# Antibody Fv mutants against a lipoyl-binding domain-containing protein

The target is a lipoyl-binding domain-containing protein from unclassified Candidatus Omnitrophota.

Target sequence: MEVEVRVPDFEDVEKVTVSYWHFKEGDQVEEGKDLVEVATEKAVFNIPAPCSGILKTQVVKEGETIRPSEVIAVIQRQ

Starting Fv, with heavy (HC) and light (LC) chains each numbered sequentially: VH: QVQLVQSGSEVKKPGASVTVSCKASGYDFIYELMHWVRQAPGQGLEWIGWIYPDVGMTNYGQKFEDRVSMTRETSISTAYMELRSLRSDDTAVYYCLTRLKRGGSTKRYWGQGTLVTVSS VL: DIQMTQSPSTLSASVGDRVTITCRASQTVGKSVAWYQQKPGKAPNILIYKASNLVNGVPARFSGGGSGTEFTLTISGLQPDDFATYYCQQSQREPWTFGQGTKVEIK

The predicted pose of the binder on its target:
């Protein structure tokens, strides 16, 4: 089962930049562990993994931007 | 139709904890921030923090950081706010609320409020 | 924290009047201001978002304006249903902060 990870819809934020991925595609991730650090013009946040599994897809690379509510990663749930 | 339905009023003694629940319907609960706000009797509104239900990510106001925990149960679309070490000045109506973007417009939906009374 | 200061605290008016409520932020909040109406025993209802955008379903007699540090809510042609307390709220920075409220009372 694939699980989509979305960027939170932060109040009055139009774009979000990926600062750092804590894992690479193919890595095992654990529920609750920080998955990716993102930056807005207001603050920096870490988005945790919503479940344990294999990080299948990083939709956005470090330094690239994404909009709130868009999918940033896909995890294959174990 | 969007609804946020909160748990009933509570009377607590100082030092106790309280948990307020907020059951959501009519929208995709897991992908929208849920905020908590309180209003002491006869006073203005005070923001407590938010939870992002998808991953359980939280952000608390500094005033509440040491005493508040926000959680959720995604299978029943319900958010929870626990406030610990209650004092009399925590007496307030506690609200959950969410913001939705629909058709280029923004709406905020509020729960009906939960009165928490802290008294000896 | 960004302080939001409303004036006046209380406003007495008659049906049909035009009333204006002002909200000042302690630092710029751009247009990230919302206005709420609250009646006793009820949750607040949003009227205006992003300083001037009327929420769908809110009567056209409500309008908002301003940017930066100065914001207004105007009610043109006050109706009996409009006697309530009004709050401004900034969402530019967390924590969100609200004005202290303006009670609009019947004269």

All structures and binding outcomes below come from computation, and none has been measured.

## HC E32H

HC Glu32, in CDR-H1, lies close to another acid, Asp9 of the target. As far as binding the target goes, E32H is predicted to be beneficial, and the mutant becomes the running best.

HC His32 hydrogen bonds to Asp9. The neighbouring HC Leu33 now rests against Asp9 and bonds to it through its backbone, while HC Arg99 loses its salt bridge to that residue. Replacing a repelling charge with a hydrogen-bond partner probably lets CDR-H1 settle against this acidic loop.

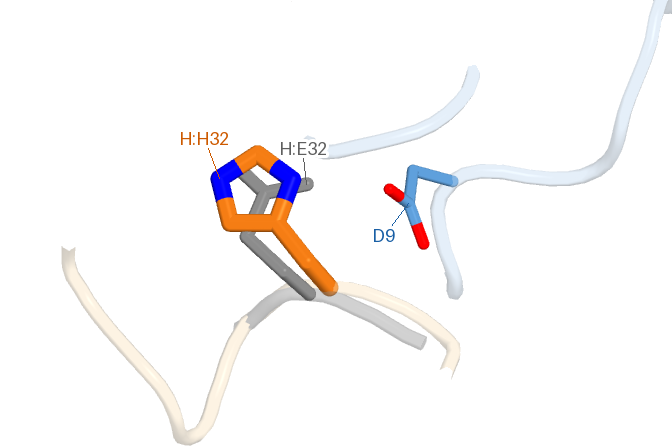
HC E32H beside target Asp9, with the old side chain in gray, the new one in orange and target residues in blue. The close-ups each come from a single predicted structure, whose polar contacts are dashed; the text follows the consensus of the predictions, so the two can differ.

## HC Y31D

HC Tyr31, also in CDR-H1, lies against target Arg6. With Y31D, the binder appears in the prediction to bind much less tightly than the running best.

HC Asp31 only grazes target Arg6 and Asp9, forming no salt bridge. Added contacts from HC His32 to Asp9 and from HC Tyr52 to the Arg6 backbone do not compensate. The ring likely offers the long arginine side chain a surface that a short carboxylate cannot, and the mutation also returns negative charge to the vicinity of Asp9.

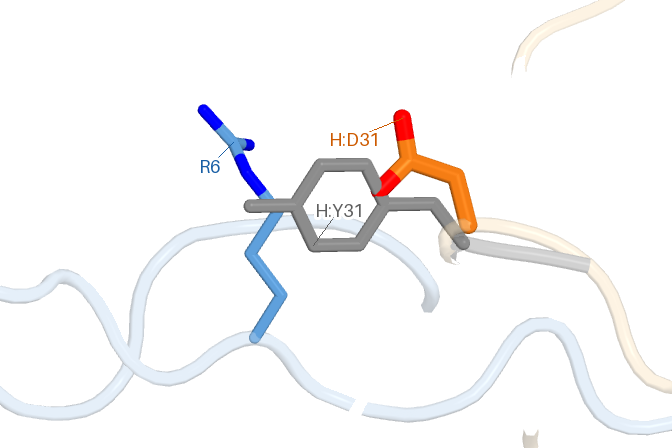
HC Y31D shown with target Arg6.

## HC W50Y

HC Trp50, in CDR-H2, contacts target Phe10 and Phe45. Carrying W50Y, the binder is expected to bind worse than the running best.

HC Tyr50 scarcely reaches either phenylalanine, and HC Met57 also loses Phe45. HC Leu33 gains contact with target Pro8, and HC Tyr52 with Arg6. Even so, the smaller ring seems unable to cover the aromatic patch as the indole does.

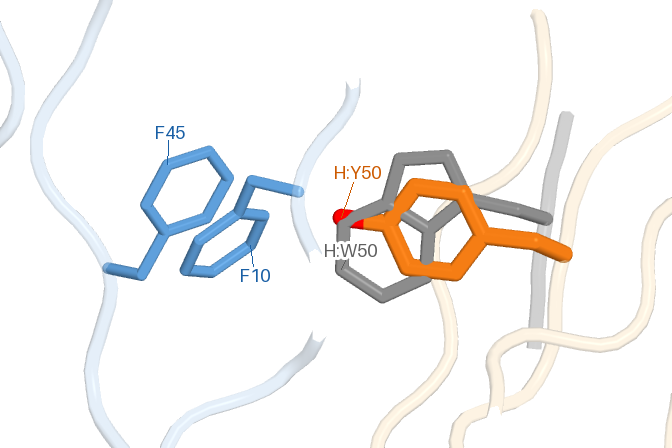
HC W50Y shown with target Phe10 and Phe45.

## HC Y52F

HC Tyr52, in CDR-H2, sits against target Pro8. Checked in silico, Y52F looks like a downgrade.

HC Phe52 touches target Arg6, Val7 and Pro8, and HC Asp54 gains a hydrogen bond to the Arg6 backbone, but HC Trp50 loses Phe45. The missing hydroxyl may matter, since the tyrosine bonds to the Arg6 backbone in several other mutants. That bond is not evident in the running best, however, so the explanation is tentative.

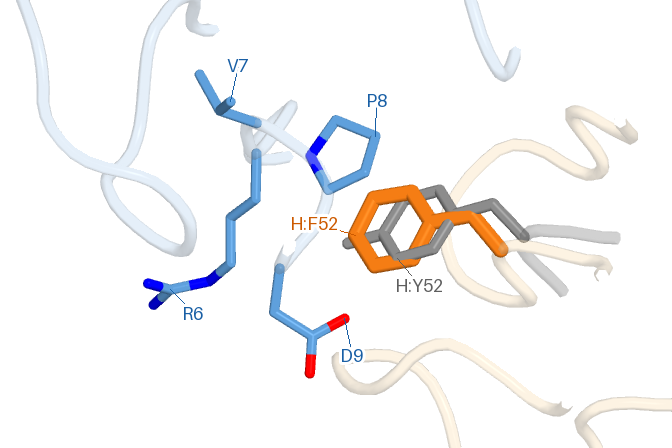
HC Y52F shown with target Arg6, Val7, Pro8 and Asp9.

## LC S32D

LC Ser32, in CDR-L1, makes only slight contact with target Asp12 and Lys42 in the running best. The computed consequence of S32D for complex formation is a loss.

LC Asp32 forms a salt bridge with Lys42 but also presses against the like-charged Asp12, and LC Lys50 loses its salt bridge to target Glu14. The cost of adding an acid beside this acidic loop apparently outweighs the new ion pair.

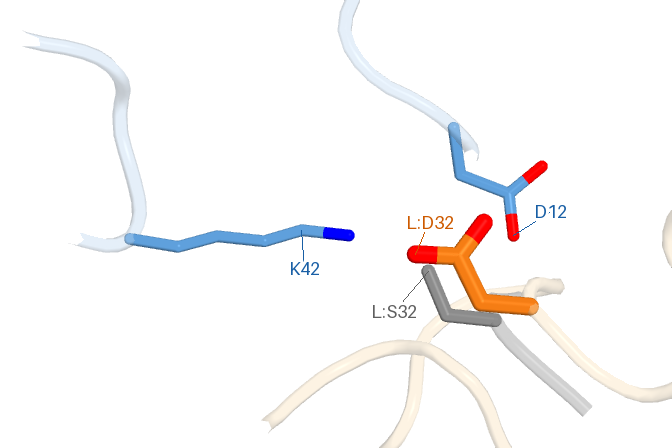
HC-partnered light chain mutation S32D shown with target Asp12 and Lys42.

## HC L33F

HC Leu33, in CDR-H1, contacts target Asp9 and Phe10, and its backbone hydrogen bonds to Asp9. With L33F, the modelled binder grips the target far worse.

HC Phe33 touches target Pro8, Asp9 and Phe10, but the backbone bond is gone. HC Arg99 regains its bridge to Asp9, whereas HC Trp50 loses Phe10 and HC Met57 loses Phe45 and Pro48. The bulky ring probably props the surfaces apart and disturbs the adjacent hydrophobic contacts.

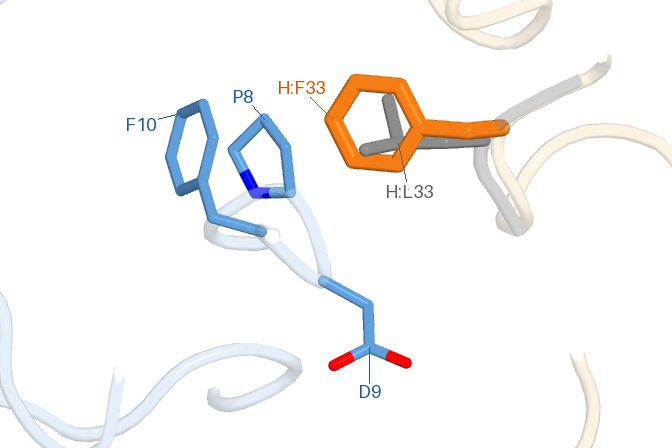
HC L33F shown with target Pro8, Asp9 and Phe10.

## HC D54Q

HC Asp54, in CDR-H2, lies just within reach of target Glu4. For binding, D54Q is predicted to be strongly beneficial, and it joins HC E32H in the running best.

HC Gln54 hydrogen bonds to the backbone of target Glu4 and Arg6. HC Tyr52 now both contacts Arg6 and bonds to its backbone, and HC Leu33 reaches Pro8, although LC Trp96 draws away from Glu11. A longer, neutral amide can donate and accept hydrogen bonds, which likely suits the edge of this strand while removing a negative charge near Glu4.

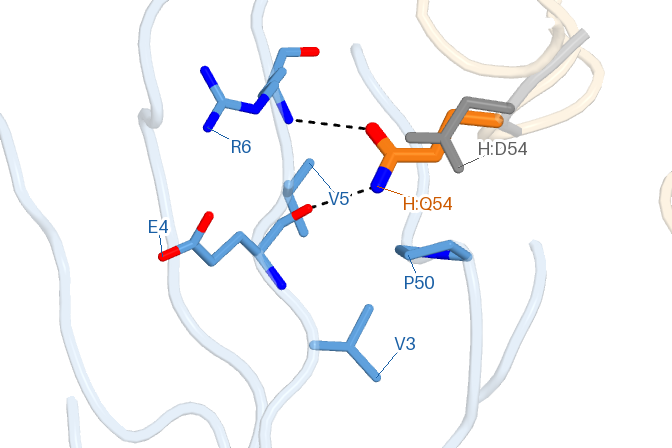
HC D54Q shown with target Val3, Glu4, Val5, Arg6 and Pro50.

## HC V55M

HC Val55, in CDR-H2, nestles against target Ile47, Pro48 and Pro50. With V55M, the modelled binder appears to bind about as tightly as the running best, and valine is retained.

HC Met55 keeps both prolines but not Ile47. HC Gln54 gains contact with Pro50, while HC Leu33 loses Pro8 and HC Tyr52 no longer rests against Arg6. This nonpolar surface seems to accept either side chain, with no net return on the extra length.

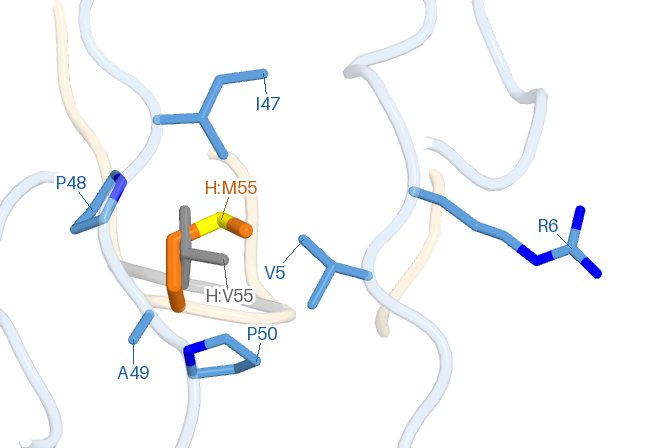
HC V55M shown with target Val5, Arg6, Ile47, Pro48, Ala49 and Pro50.

## LC W96N

LC Trp96, in CDR-L3, now only brushes target Glu11. Carrying W96N, the binder is predicted to bind worse than the running best.

LC Asn96 makes no persistent contact with the target. So small a change in contacts does not explain the outcome. This position commonly lies where the two variable domains meet, so the tryptophan may support the shape of the binding site.

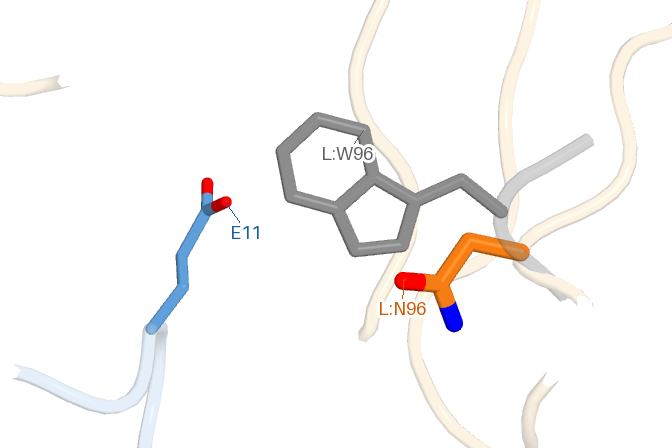
LC W96N shown with target Glu11.

## LC Q92W

LC Gln92, in CDR-L3, is in marginal contact with target Lys42. Evaluated in silico, Q92W looks neutral, and it is not carried forward.

LC Trp92 lies against target Glu41 and Lys42, and its backbone hydrogen bonds to Lys42. Covering these flexible, charged side chains with a large ring probably contributes little.

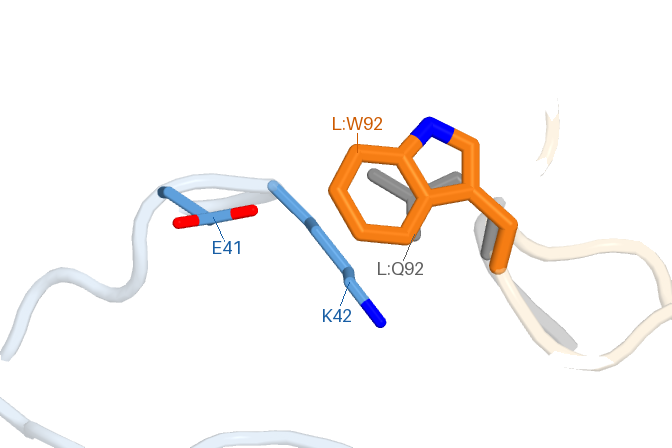
LC Q92W shown with target Glu41 and Lys42.

## LC S91D

LC Ser91, in CDR-L3, touches target Glu11, hydrogen bonds to Asp12 and bonds through its backbone to Lys42. For complex formation, the predicted result of S91D is a loss.

LC Asp91 gives up these interactions and places its charge near both Glu11 and Asp12. A new salt bridge from LC Lys50 to Asp12 does not make up the difference. As with LC S32D, repulsion from the acidic loop is the likely cause.

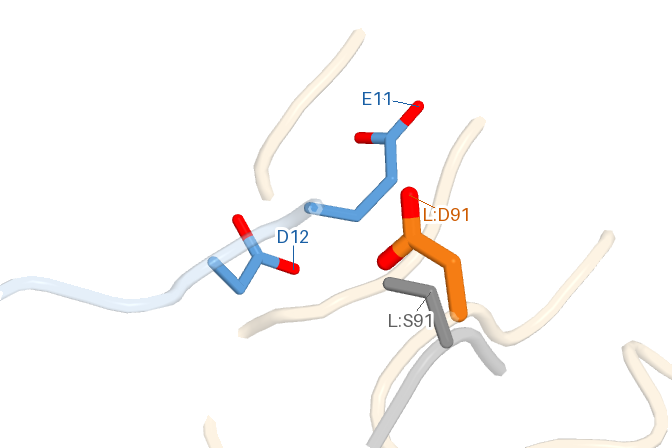
LC S91D shown with target Glu11 and Asp12.

## HC R99T

HC Arg99, in CDR-H3, hydrogen bonds to the backbone of target Asp9 and lies along Glu11, forming a salt bridge with it. With R99T, the binder is computed to grip the target better, and the mutation joins HC E32H/D54Q in the running best.

HC Thr99 only skims Asp9 and Glu11, so the contacts do not account for the gain. One possibility is that confining a long, charged side chain here costs more than its bonds return, particularly as HC Arg108 also pairs with Glu11.

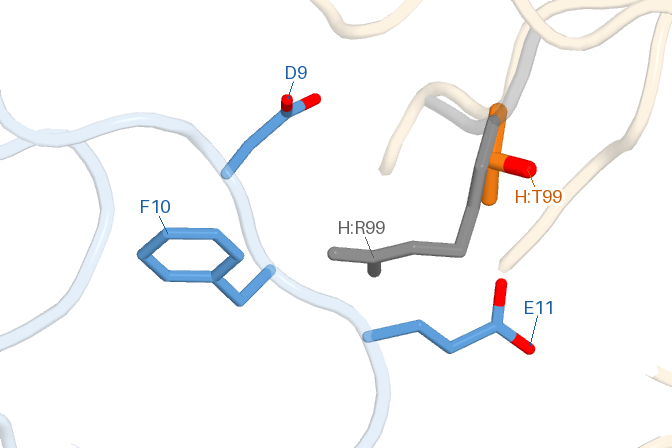
HC R99T shown with target Asp9, Phe10 and Glu11.

## HC L33I

HC Leu33 now contacts target Pro8, Asp9 and Phe10 and retains its backbone bond to Asp9. In terms of predicted binding, L33I is neutral, and leucine stays.

HC Ile33 preserves all these interactions. Elsewhere, LC Lys50 gains contact with target Asp12, HC Tyr52 ceases to rest against Arg6, and LC Gln92 loses its backbone bond to Lys42. Taken with L33F, this suggests that the site accepts a leucine-sized aliphatic group with either branching pattern but has no room for a phenyl ring.

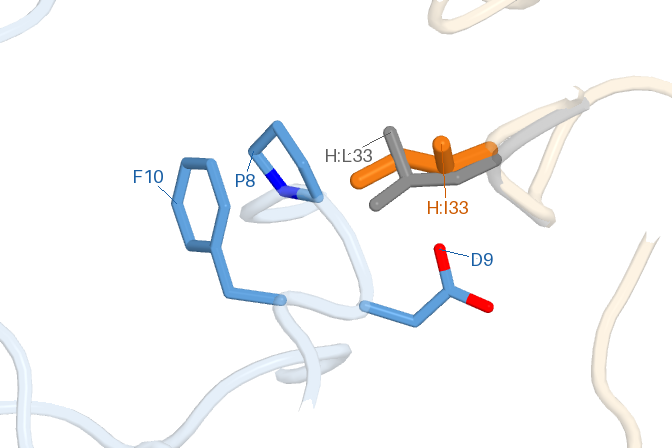
HC L33I shown with target Pro8, Asp9 and Phe10.

## HC R108Y

HC Arg108, in CDR-H3, forms a salt bridge with target Glu11. With R108Y, the binder appears in the model to bind less tightly than the running best.

HC Tyr108 has no stable target contact, although LC Trp96 regains contact with Glu11. With HC Arg99 already replaced, the mutation leaves Glu11 without a salt-bridge partner, which plausibly explains the loss.

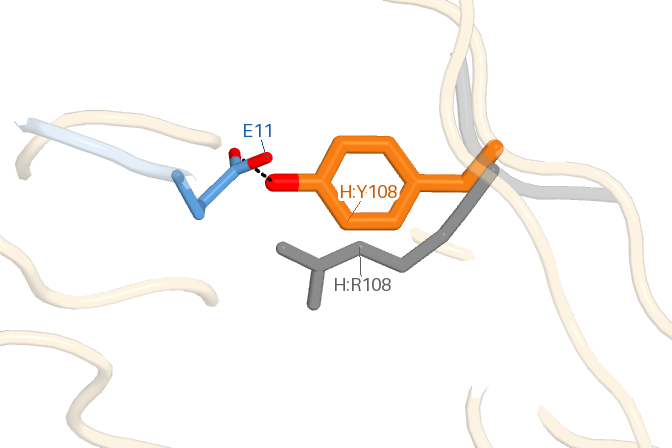
HC R108Y shown with target Glu11.

## LC Q92S

In the running best, LC Gln92 hydrogen bonds through its backbone to target Lys42. Carrying Q92S, the binder is expected to bind much like the running best, which remains unchanged.

LC Ser92 makes the same bond. The similar results for glutamine, tryptophan and serine suggest that the side chain matters little here and that any contribution comes from the main chain.

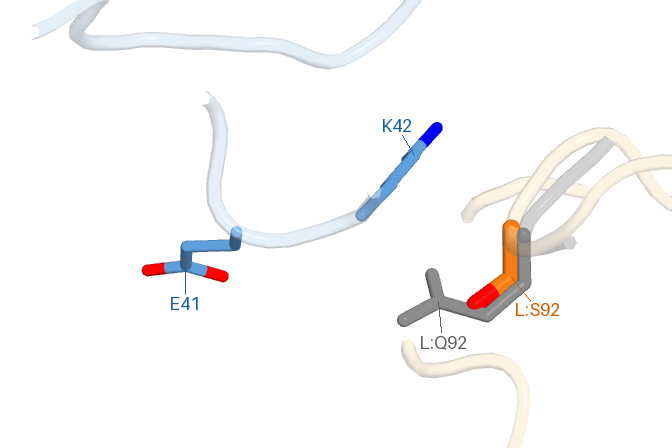
LC Q92S shown with target Glu41 and Lys42.

## HC E32H/D54Q/R99T

The best design overall carries HC E32H/D54Q/R99T and the original LC. It is predicted to bind far better than the starting Fv, and its interface is modelled with confidence.

Final sequence: VH: QVQLVQSGSEVKKPGASVTVSCKASGYDFIYHLMHWVRQAPGQGLEWIGWIYPQVGMTNYGQKFEDRVSMTRETSISTAYMELRSLRSDDTAVYYCLTTLKRGGSTKRYWGQGTLVTVSS VL: DIQMTQSPSTLSASVGDRVTITCRASQTVGKSVAWYQQKPGKAPNILIYKASNLVNGVPARFSGGGSGTEFTLTISGLQPDDFATYYCQQSQREPWTFGQGTKVEIK

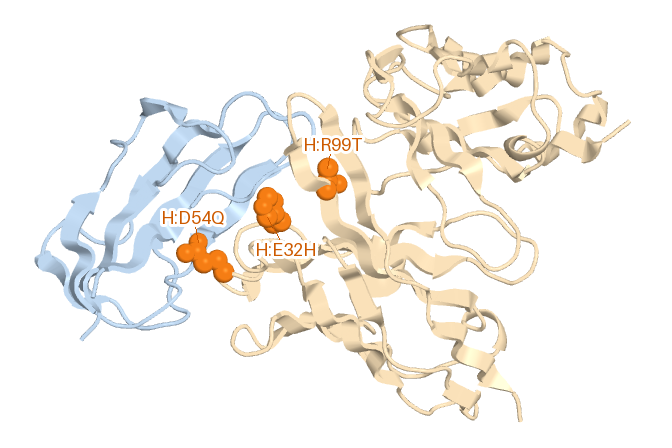
The whole final complex, with the target in pale blue, the binder in pale orange and the side chains that differ from the start as orange spheres.

## What the predictions favor

Along the target strand containing Glu4 and Arg6, the predictions favor a neutral amide at HC 54 for backbone hydrogen bonding, with tyrosines at HC 31 and HC 52 against Arg6. The nonpolar surface formed by target Pro8, Phe10, Phe45, Ile47, Pro48 and Pro50 is best served by tryptophan at HC 50, leucine or isoleucine at HC 33, and valine or methionine at HC 55. HC Met57 and HC Asn59 also contact this surface but are untested.

At the acidic loop containing target Asp9, Glu11 and Asp12, the models favor histidine at HC 32, serines at LC 32 and LC 91, and arginine at HC 108. More positive charge is not necessarily better, since threonine is preferred to arginine at HC 99. LC Trp96 is worth keeping despite little direct contact, whereas LC 92 tolerates varied side chains.

The main features to avoid are acids at HC 31, 32 and 54 or LC 32 and 91, a phenyl ring at HC 33, a smaller ring at HC 50, loss of the HC Tyr52 hydroxyl, and leaving target Glu11 without a charged partner.